User: A tyrosine on a helix stands out among the aliphatic and polar residues of this site. The target is a TipAS antibiotic-recognition domain-containing protein from a Phycisphaerae bacterium.

Target sequence: MTWDKIQQVQLDVETATKDNAKNREKVANLAKAYHRCFNDEDGKRVLADLTARFVYNNDTSFSSTNVNYESAYHNGEAGVVKFLINQIQQAEIL

Starting nanobody: QVQLVESGGGLVQPGRSLRLSCAASGYTINDKVIAWYRQAPGKQRELVASIIDENNKLYADSVKGRFTISRDNGKNTVYLQMNSLKPEDTAVYYCNVWLLDYWGQGTQVTVSS

Here is the predicted structure of the unmutated complex.
Amino acid sequence: MTWDKIQQVQLDVETATKDNAKNREKVANLAKAYHRCFNDEDGKRVLADLTARFVYNNDTSFSSTNVNYESAYHNGEAGVVKFLINQIQQAEIL
Amino acid sequence: QVQLVESGGGLVQPGRSLRLSCAASGYTINDKVIAWYRQAPGKQRELVASIIDENNKLYADSVKGRFTISRDNGKNTVYLQMNSLKPEDTAVYYCNVWLLDYWGQGTQVTVSS
């Protein structure tokens, strides 16, 4: 962890401390909303499809000339679904 | 055939450590979402820790600061390091590829004097 990242973490903590209770409530309410949205049968099916499509089966045929570009593209697609997964799992551990 | 095998459980005294392993064969888990669950007798299975990727890990509040989930890219294995074990951590521990219905036999962890 570089010094700049350590300084940014310290600044973020100070700001979050002033609004910590309000931020925790907002974060928890959003996570619960994601959990409710995906918790019925259709929501679970959609989440499983997105996860399989963009996180688990996000394979490409690599060419040596395009590996970095294709990896960044696919990491971007997976990142959105991983955010959904994170929100749902946060609600489960609350 | 896909197998997930949990290992590393045992009987330990409070305050000691164990490291659980989740090793996969027939399936590459290095980029998959891996979760550790535990279930004590008569209780519901609960999520203990999850590794979504190297920068996105979650822990139940009851284990935060004591348990660490990690991945060994070369061994197709995910670990749960369990420090400062308490009697309340006694359970069967299961690993799972999240959203897939693969559950092994689990590994028993018993924390008792």
């Amino acid at each position: 962890m570089t010094w700049d990242k350590i300084q940014q973490v310290q600044l973020d903590v100070e700001t979050a401390t002033k609004d910590n209770a309000k931020n925790r409530e907002k974060v928890a309410n959003l996570a619960k909303a994601y959990h409710r949205c995906f918790n019925d049968e259709d929501g679970k099916r959609v989440l499983a499809d997105l996860t399989a499509r963009f996180v688990y089966n996000n394979d490409t045929s690599f060419s040596s000339t395009n590996v970095n570009y294709e990896s960044a593209y696919h990491n971007g697609e997976a990142g959105v679904v991983k955010f959904l997964i994170n929100q749902i799992q946060q609600a489960e551990i609350l | 055939q896909v197998q997930l095998v949990e290992s590393g459980g045992g009987l330990v005294q409070p305050g000691r450590s164990l490291r659980l392993s989740c090793a996969a064969s027939g399936y590459t888990i290095n980029d998959k979402v891996i979760a550790w669950y535990r279930q004590a007798p008569g209780k519901q299975r609960e999520l203990v820790a999850s590794i979504i990727d190297e920068n996105n890990k979650l822990y139940a509040d009851s284990v935060k600061g004591r348990f660490t989930i990690s991945r060994d890219n070369g061994k197709n294995t995910v670990y749960l390091q369990m420090n400062s074990l308490k009697p309340e951590d006694t359970a069967v521990y299961y690993c799972n590829v999240w959203l897939l219905d693969y559950w092994g036999q689990g590994t028993q962890v018993t924390v008792s004097s």

How do they meet?

Model: That tyrosine, target Y56, touches the binder's CDR1 and CDR3 loops, while CDR2 lies along the target helix bearing K82, I85, N86 and Q89. Numbering is sequential along each chain. All structures and binding effects here are computed, not measured in a laboratory.

User: The first candidate swaps D to Y at position 31 and I to L at position 52. Binder D31 grazes target V55, and I52 rests against target K82, I85 and N86. What is your verdict?

Model: Very unfavourable; predicted binding drops sharply. No reliable pose emerges, and neither swap can be blamed alone.

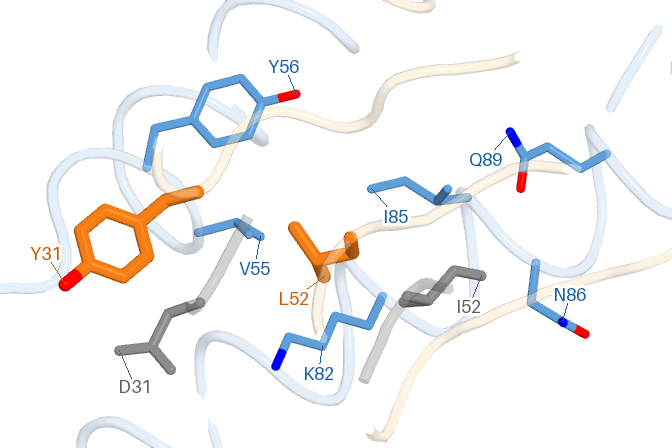
I to L at 52 and D to Y at 31, with old side chains gray, new ones orange, and target residues including V55 and I85 blue. Here and below, any dashes link polar atoms that lie close in one sampled model; some don't hold up in repeat predictions, and the text doesn't count them.

User: Binder L58 lies against target N86, Q89 and Q90. Is L to M at position 58 an upgrade or a downgrade?

Model: A predicted downgrade. The binder's placement becomes uncertain; flexible methionine may fit this helix less well than branched leucine.

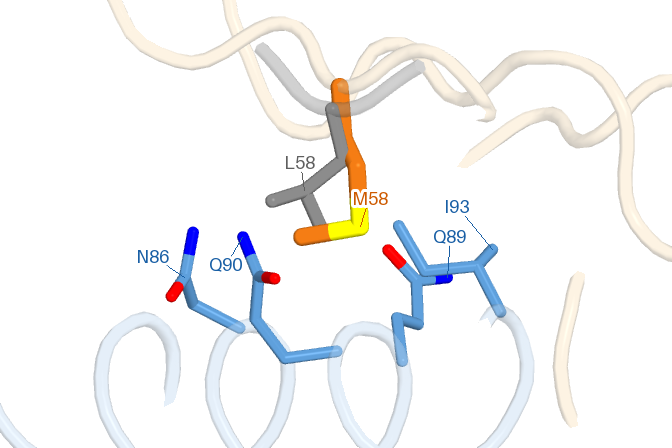
L to M at 58, beside target N86, Q89 and Q90.

User: Does I to W at position 52, replacing the contact with target K82, I85 and N86, improve or worsen binding?

Model: It greatly worsens predicted binding. There is no dependable pose, but tryptophan is probably too bulky here.

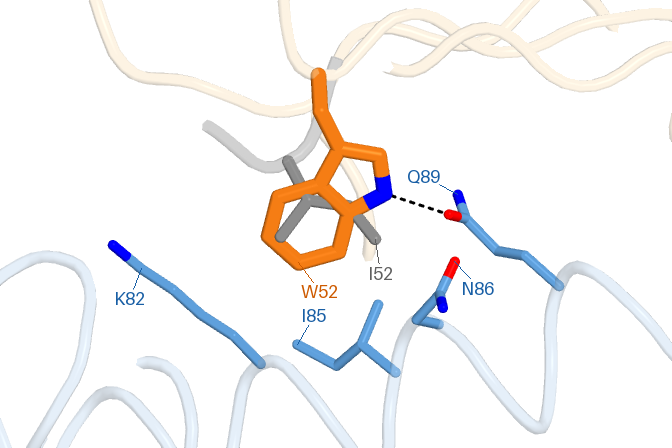
I to W at 52, beside target K82, I85 and N86.

User: Binder K32 and V33 touch target Y56, and V33 also meets target I85. With K to H at position 32 and V to Y at position 33, is the complex more or less stable?

Model: Much less stable, as modelled, with no settled pose. The added tyrosine may crowd the interface, though the pairing hides each swap's share.

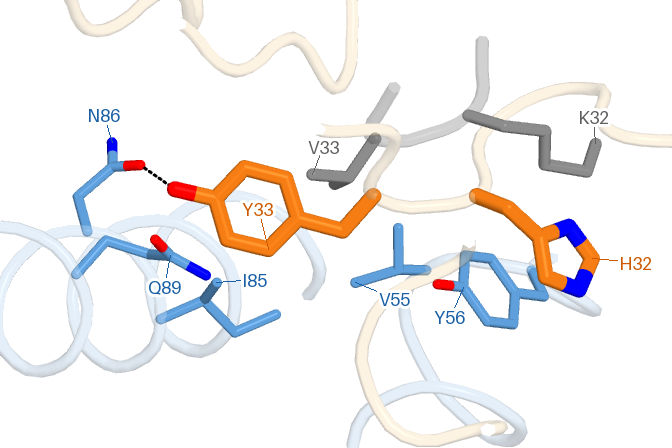
V to Y at 33 and K to H at 32, near target Y56 and I85.

User: Should I prioritize K to R at position 32 with N to L at position 56? Binder K32 touches target Y56, and binder N56 hydrogen-bonds to target N86.

Model: No, expected binding falls steeply, and the pose is unresolved. Leucine's side chain cannot make that hydrogen bond, which may contribute.

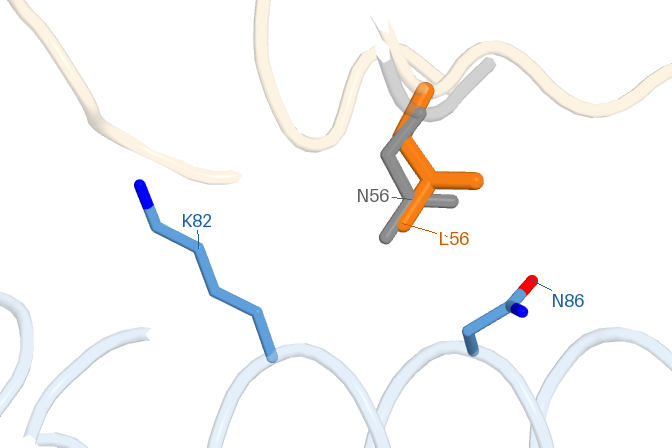
N to L at binder position 56, near target K82 and N86.

User: Binder L99 contacts target L47 and T51. How do you judge L to P at position 99?

Model: Favourably; predicted binding goes up, making this the best design so far. Proline keeps both contacts, and hydrogen bonds appear from the binder's V33 backbone to target Y56 and from binder Y37 to target E92. Its ring may hold CDR3 in a helpful shape.

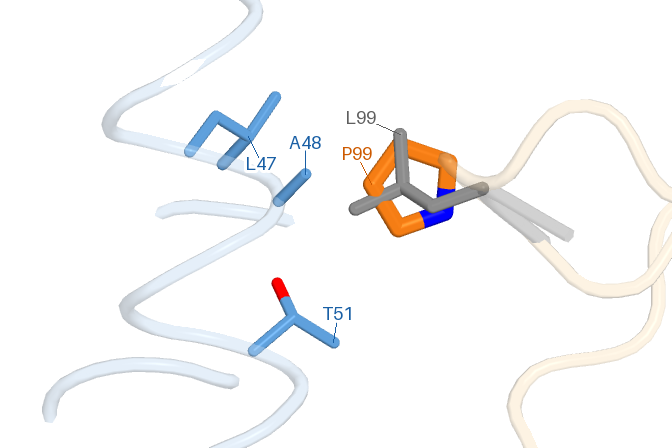
L to P at 99, beside target L47, A48 and T51.

User: With P99 carried forward, is D to G at position 31 plus L to F at position 100 an upgrade or a downgrade? Binder D31 brushes target V55 and Y56, and L100 leans on that tyrosine.

Model: A downgrade in the prediction. Binder G31 only grazes target Y56, F100 meets target K44 and A48 instead, and binder K32 and V33 stop packing against Y56. That looser enclosure may outweigh new backbone hydrogen bonds to the tyrosine.

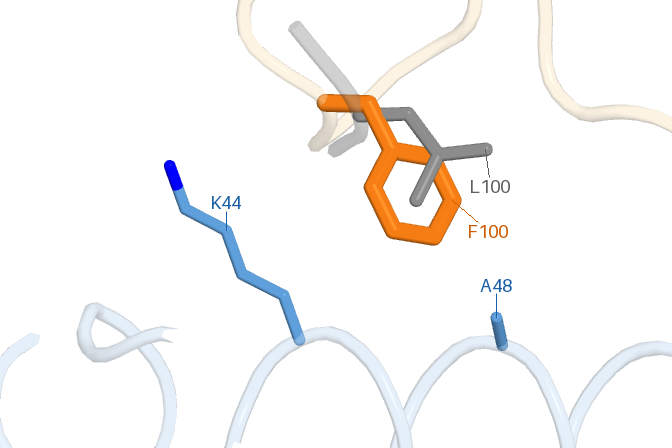
L to F at 100, near target K44 and A48, with the old binder overlaid on the new pose.

User: Binder P99 sits against target L47 and T51. Does P to I at position 99 help or hurt?

Model: It hurts predicted binding. Isoleucine keeps those contacts and adds target A48 and Y56, so contacts alone don't explain it. Proline's backbone restraint may matter more.

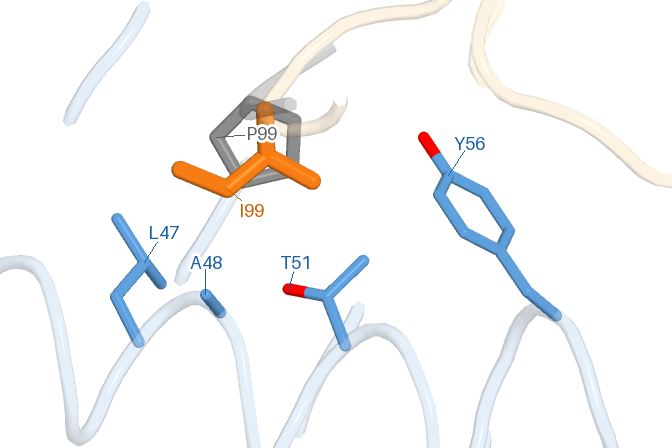
P to I at 99, among target L47, A48, T51 and Y56.

User: Binder V33 touches target I85 and Y56, bonding to the latter through its backbone. Would V to L at position 33 make the complex more or less stable?

Model: Far less stable, by prediction. No convincing pose remains, suggesting little room for a longer side chain.

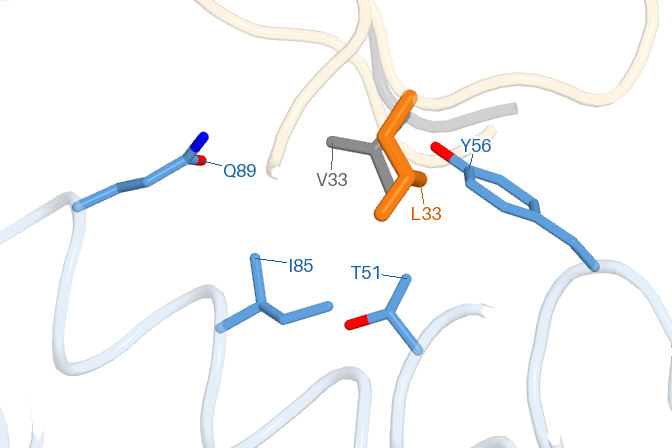
V to L at 33, near target Y56 and I85.

User: Should I prioritize P to I at position 99 together with L to Y at position 100? The proline touches target L47 and T51, the leucine target Y56.

Model: No particular reason; computed binding is about level, so the best design so far stays. Binder I99 touches target L47, A48 and T51, while Y100 keeps target Y56. Since isoleucine alone loses ground, tyrosine probably compensates.

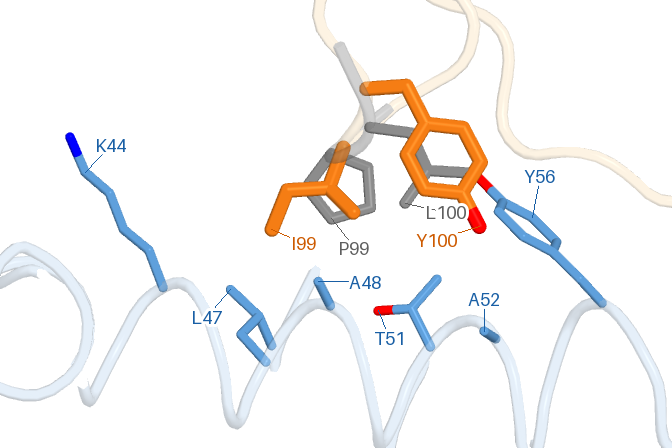
P to I at 99 and L to Y at 100, near target L47, T51 and Y56.

User: Binder D53 forms a salt bridge with target K82. What verdict does D to N at position 53 get?

Model: Unfavourable; modelled binding goes down. Asparagine hardly reaches K82, and binder V33 loses its packing against target Y56. The missing negative charge is the likely cause.

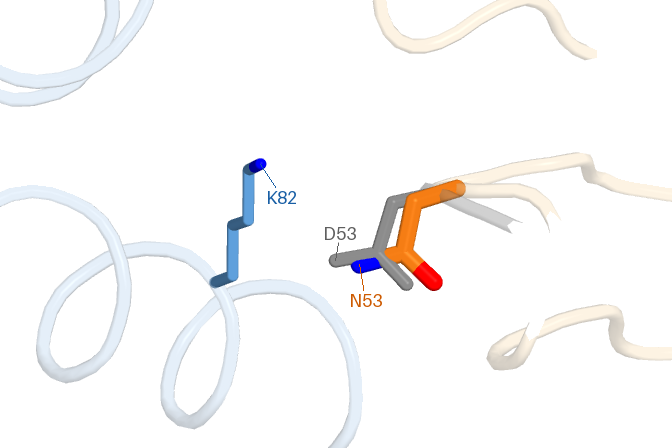
D to N at 53, beside target K82.

User: Is L to D at position 58, where leucine meets target N86, Q89 and Q90, a step up or down?

Model: A large predicted step down, without a trustworthy pose. A short, charged side chain probably cannot replace leucine's nonpolar packing.

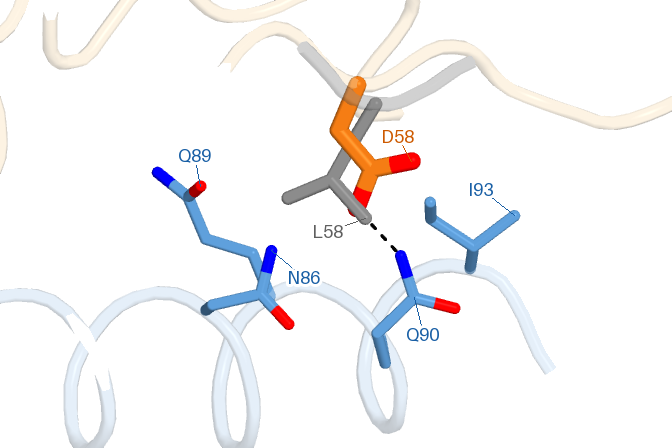
L to D at 58, near target N86, Q89 and Q90.

User: Binder I52 contacts target K82, I85 and N86, and binder V97 contacts target Y56. Do I to H at position 52 and V to N at position 97 improve or worsen binding?

Model: They worsen it severely in the prediction, leaving the placement unclear. Both make nonpolar contacts more polar, so either could be responsible.

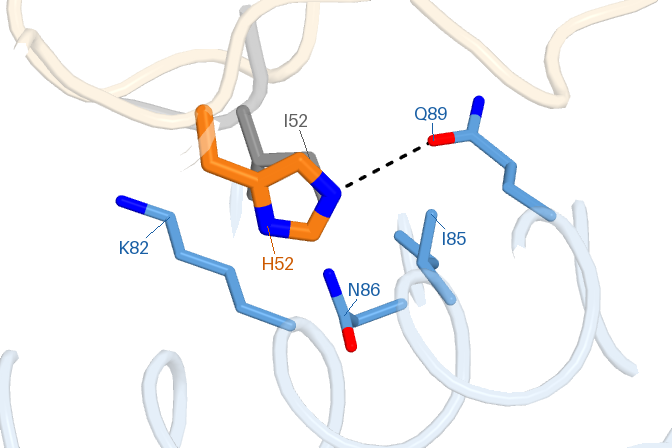
I to H at 52, near target K82, I85 and N86.

User: If L to Y at position 58 replaces the leucine against target N86, Q89 and Q90, does stability rise or fall?

Model: Predicted stability falls a long way. With no firm pose to inspect, I can only infer that the ring is too large.

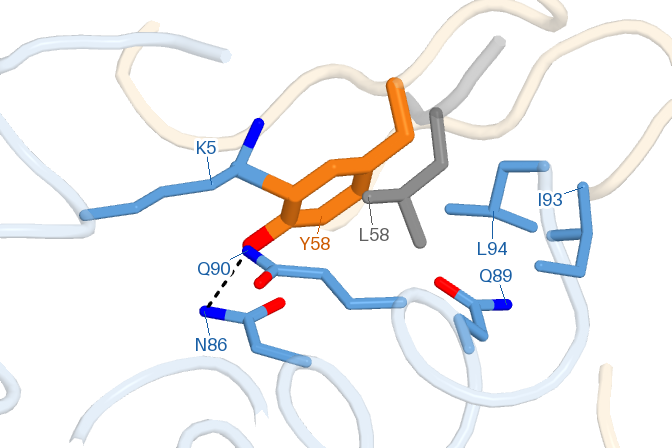
L to Y at 58, near target N86, Q89, Q90 and I93.

User: Does D to E at position 53 with L to V at position 58 deserve priority? The aspartate pairs with target K82, and the leucine covers target N86, Q89 and Q90.

Model: Not especially; expected binding is about the same, and neither swap is kept. Binder E53 retains the salt bridge and lies against K82, while V58 touches target Q89 and I93. Preserving charge and compact branching seems sufficient in this pair.

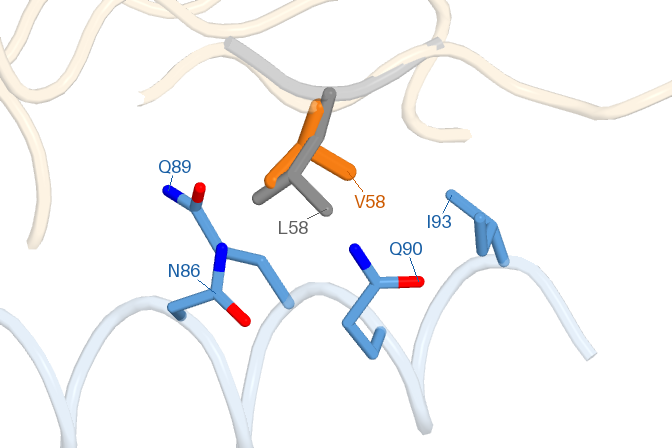
L to V at 58, near target Q89 and I93.

User: What is the verdict on K to Y at position 32 with L to W at position 58? The lysine contacts target Y56, the leucine target N86, Q89 and Q90.

Model: Strongly unfavourable for predicted binding. The binder shifts: Y32 makes a backbone hydrogen bond to target Y56, W58 meets target I93, and binder V33 loses its packing against target Y56 and I85. The added bulk may displace it.

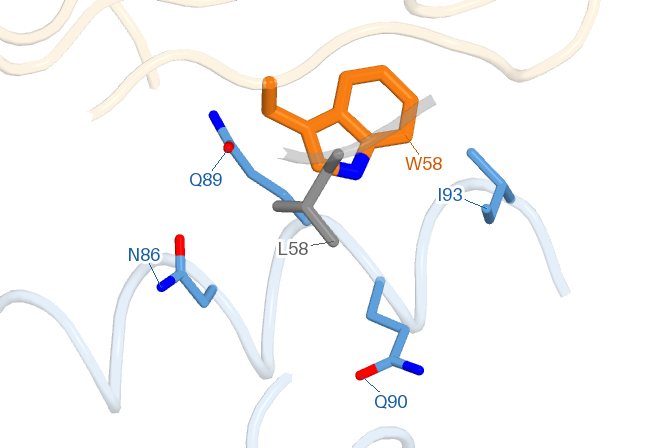
L to W at 58, near target N86, Q89, Q90 and I93.

User: Binder W98 touches target L47, I85, I88 and Q89 and makes a backbone hydrogen bond to target Y56, which binder L100 also contacts. Is W to Y at position 98 with L to Y at position 100 an upgrade or a downgrade?

Model: A predicted upgrade, and both swaps are kept. Y98 retains all those contacts except target I88, while Y100 touches target A48 as well as Y56. That broader contact may help, consistent with the earlier Y100 candidate, but this pair doesn't separate the two effects.

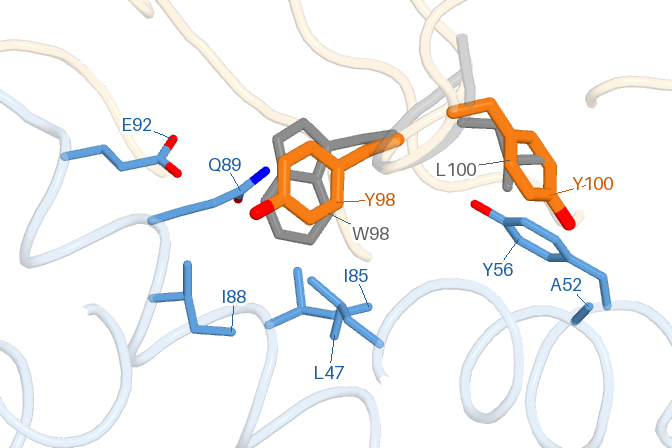
W to Y at 98 and L to Y at 100, near target L47, Y56, I85 and Q89.

User: Which design is best overall?

Model: The one carrying Y98, P99 and Y100. Its predicted binding is far better than the starting nanobody's, with moderate confidence in the interface.

Final sequence: QVQLVESGGGLVQPGRSLRLSCAASGYTINDKVIAWYRQAPGKQRELVASIIDENNKLYADSVKGRFTISRDNGKNTVYLQMNSLKPEDTAVYYCNVYPYDYWGQGTQVTVSS

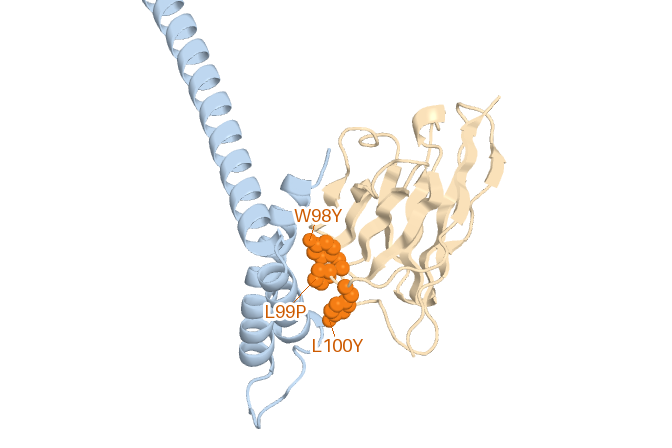
The final complex, with the target pale blue, the binder pale orange and side chains that differ from the start as orange spheres.

User: What does this target want from a binder?

Model: The predictions favor surrounding target Y56 with binder K32, V33, V97 and Y100, with backbone hydrogen bonds from positions 33 and 98. An aromatic residue at 98 spans target L47, I85 and Q89, and proline is preferred at 99.

Along the helix bearing target K82, they favor isoleucine at binder position 52, an acidic residue at 53 and a compact, branched, nonpolar residue at 58. Binder S50 and N56 supply hydrogen bonds to target Q89 and N86. The swaps to avoid are those that enlarge 33 or 52, remove the charge at 53, or put methionine, aspartate or an aromatic ring at 58.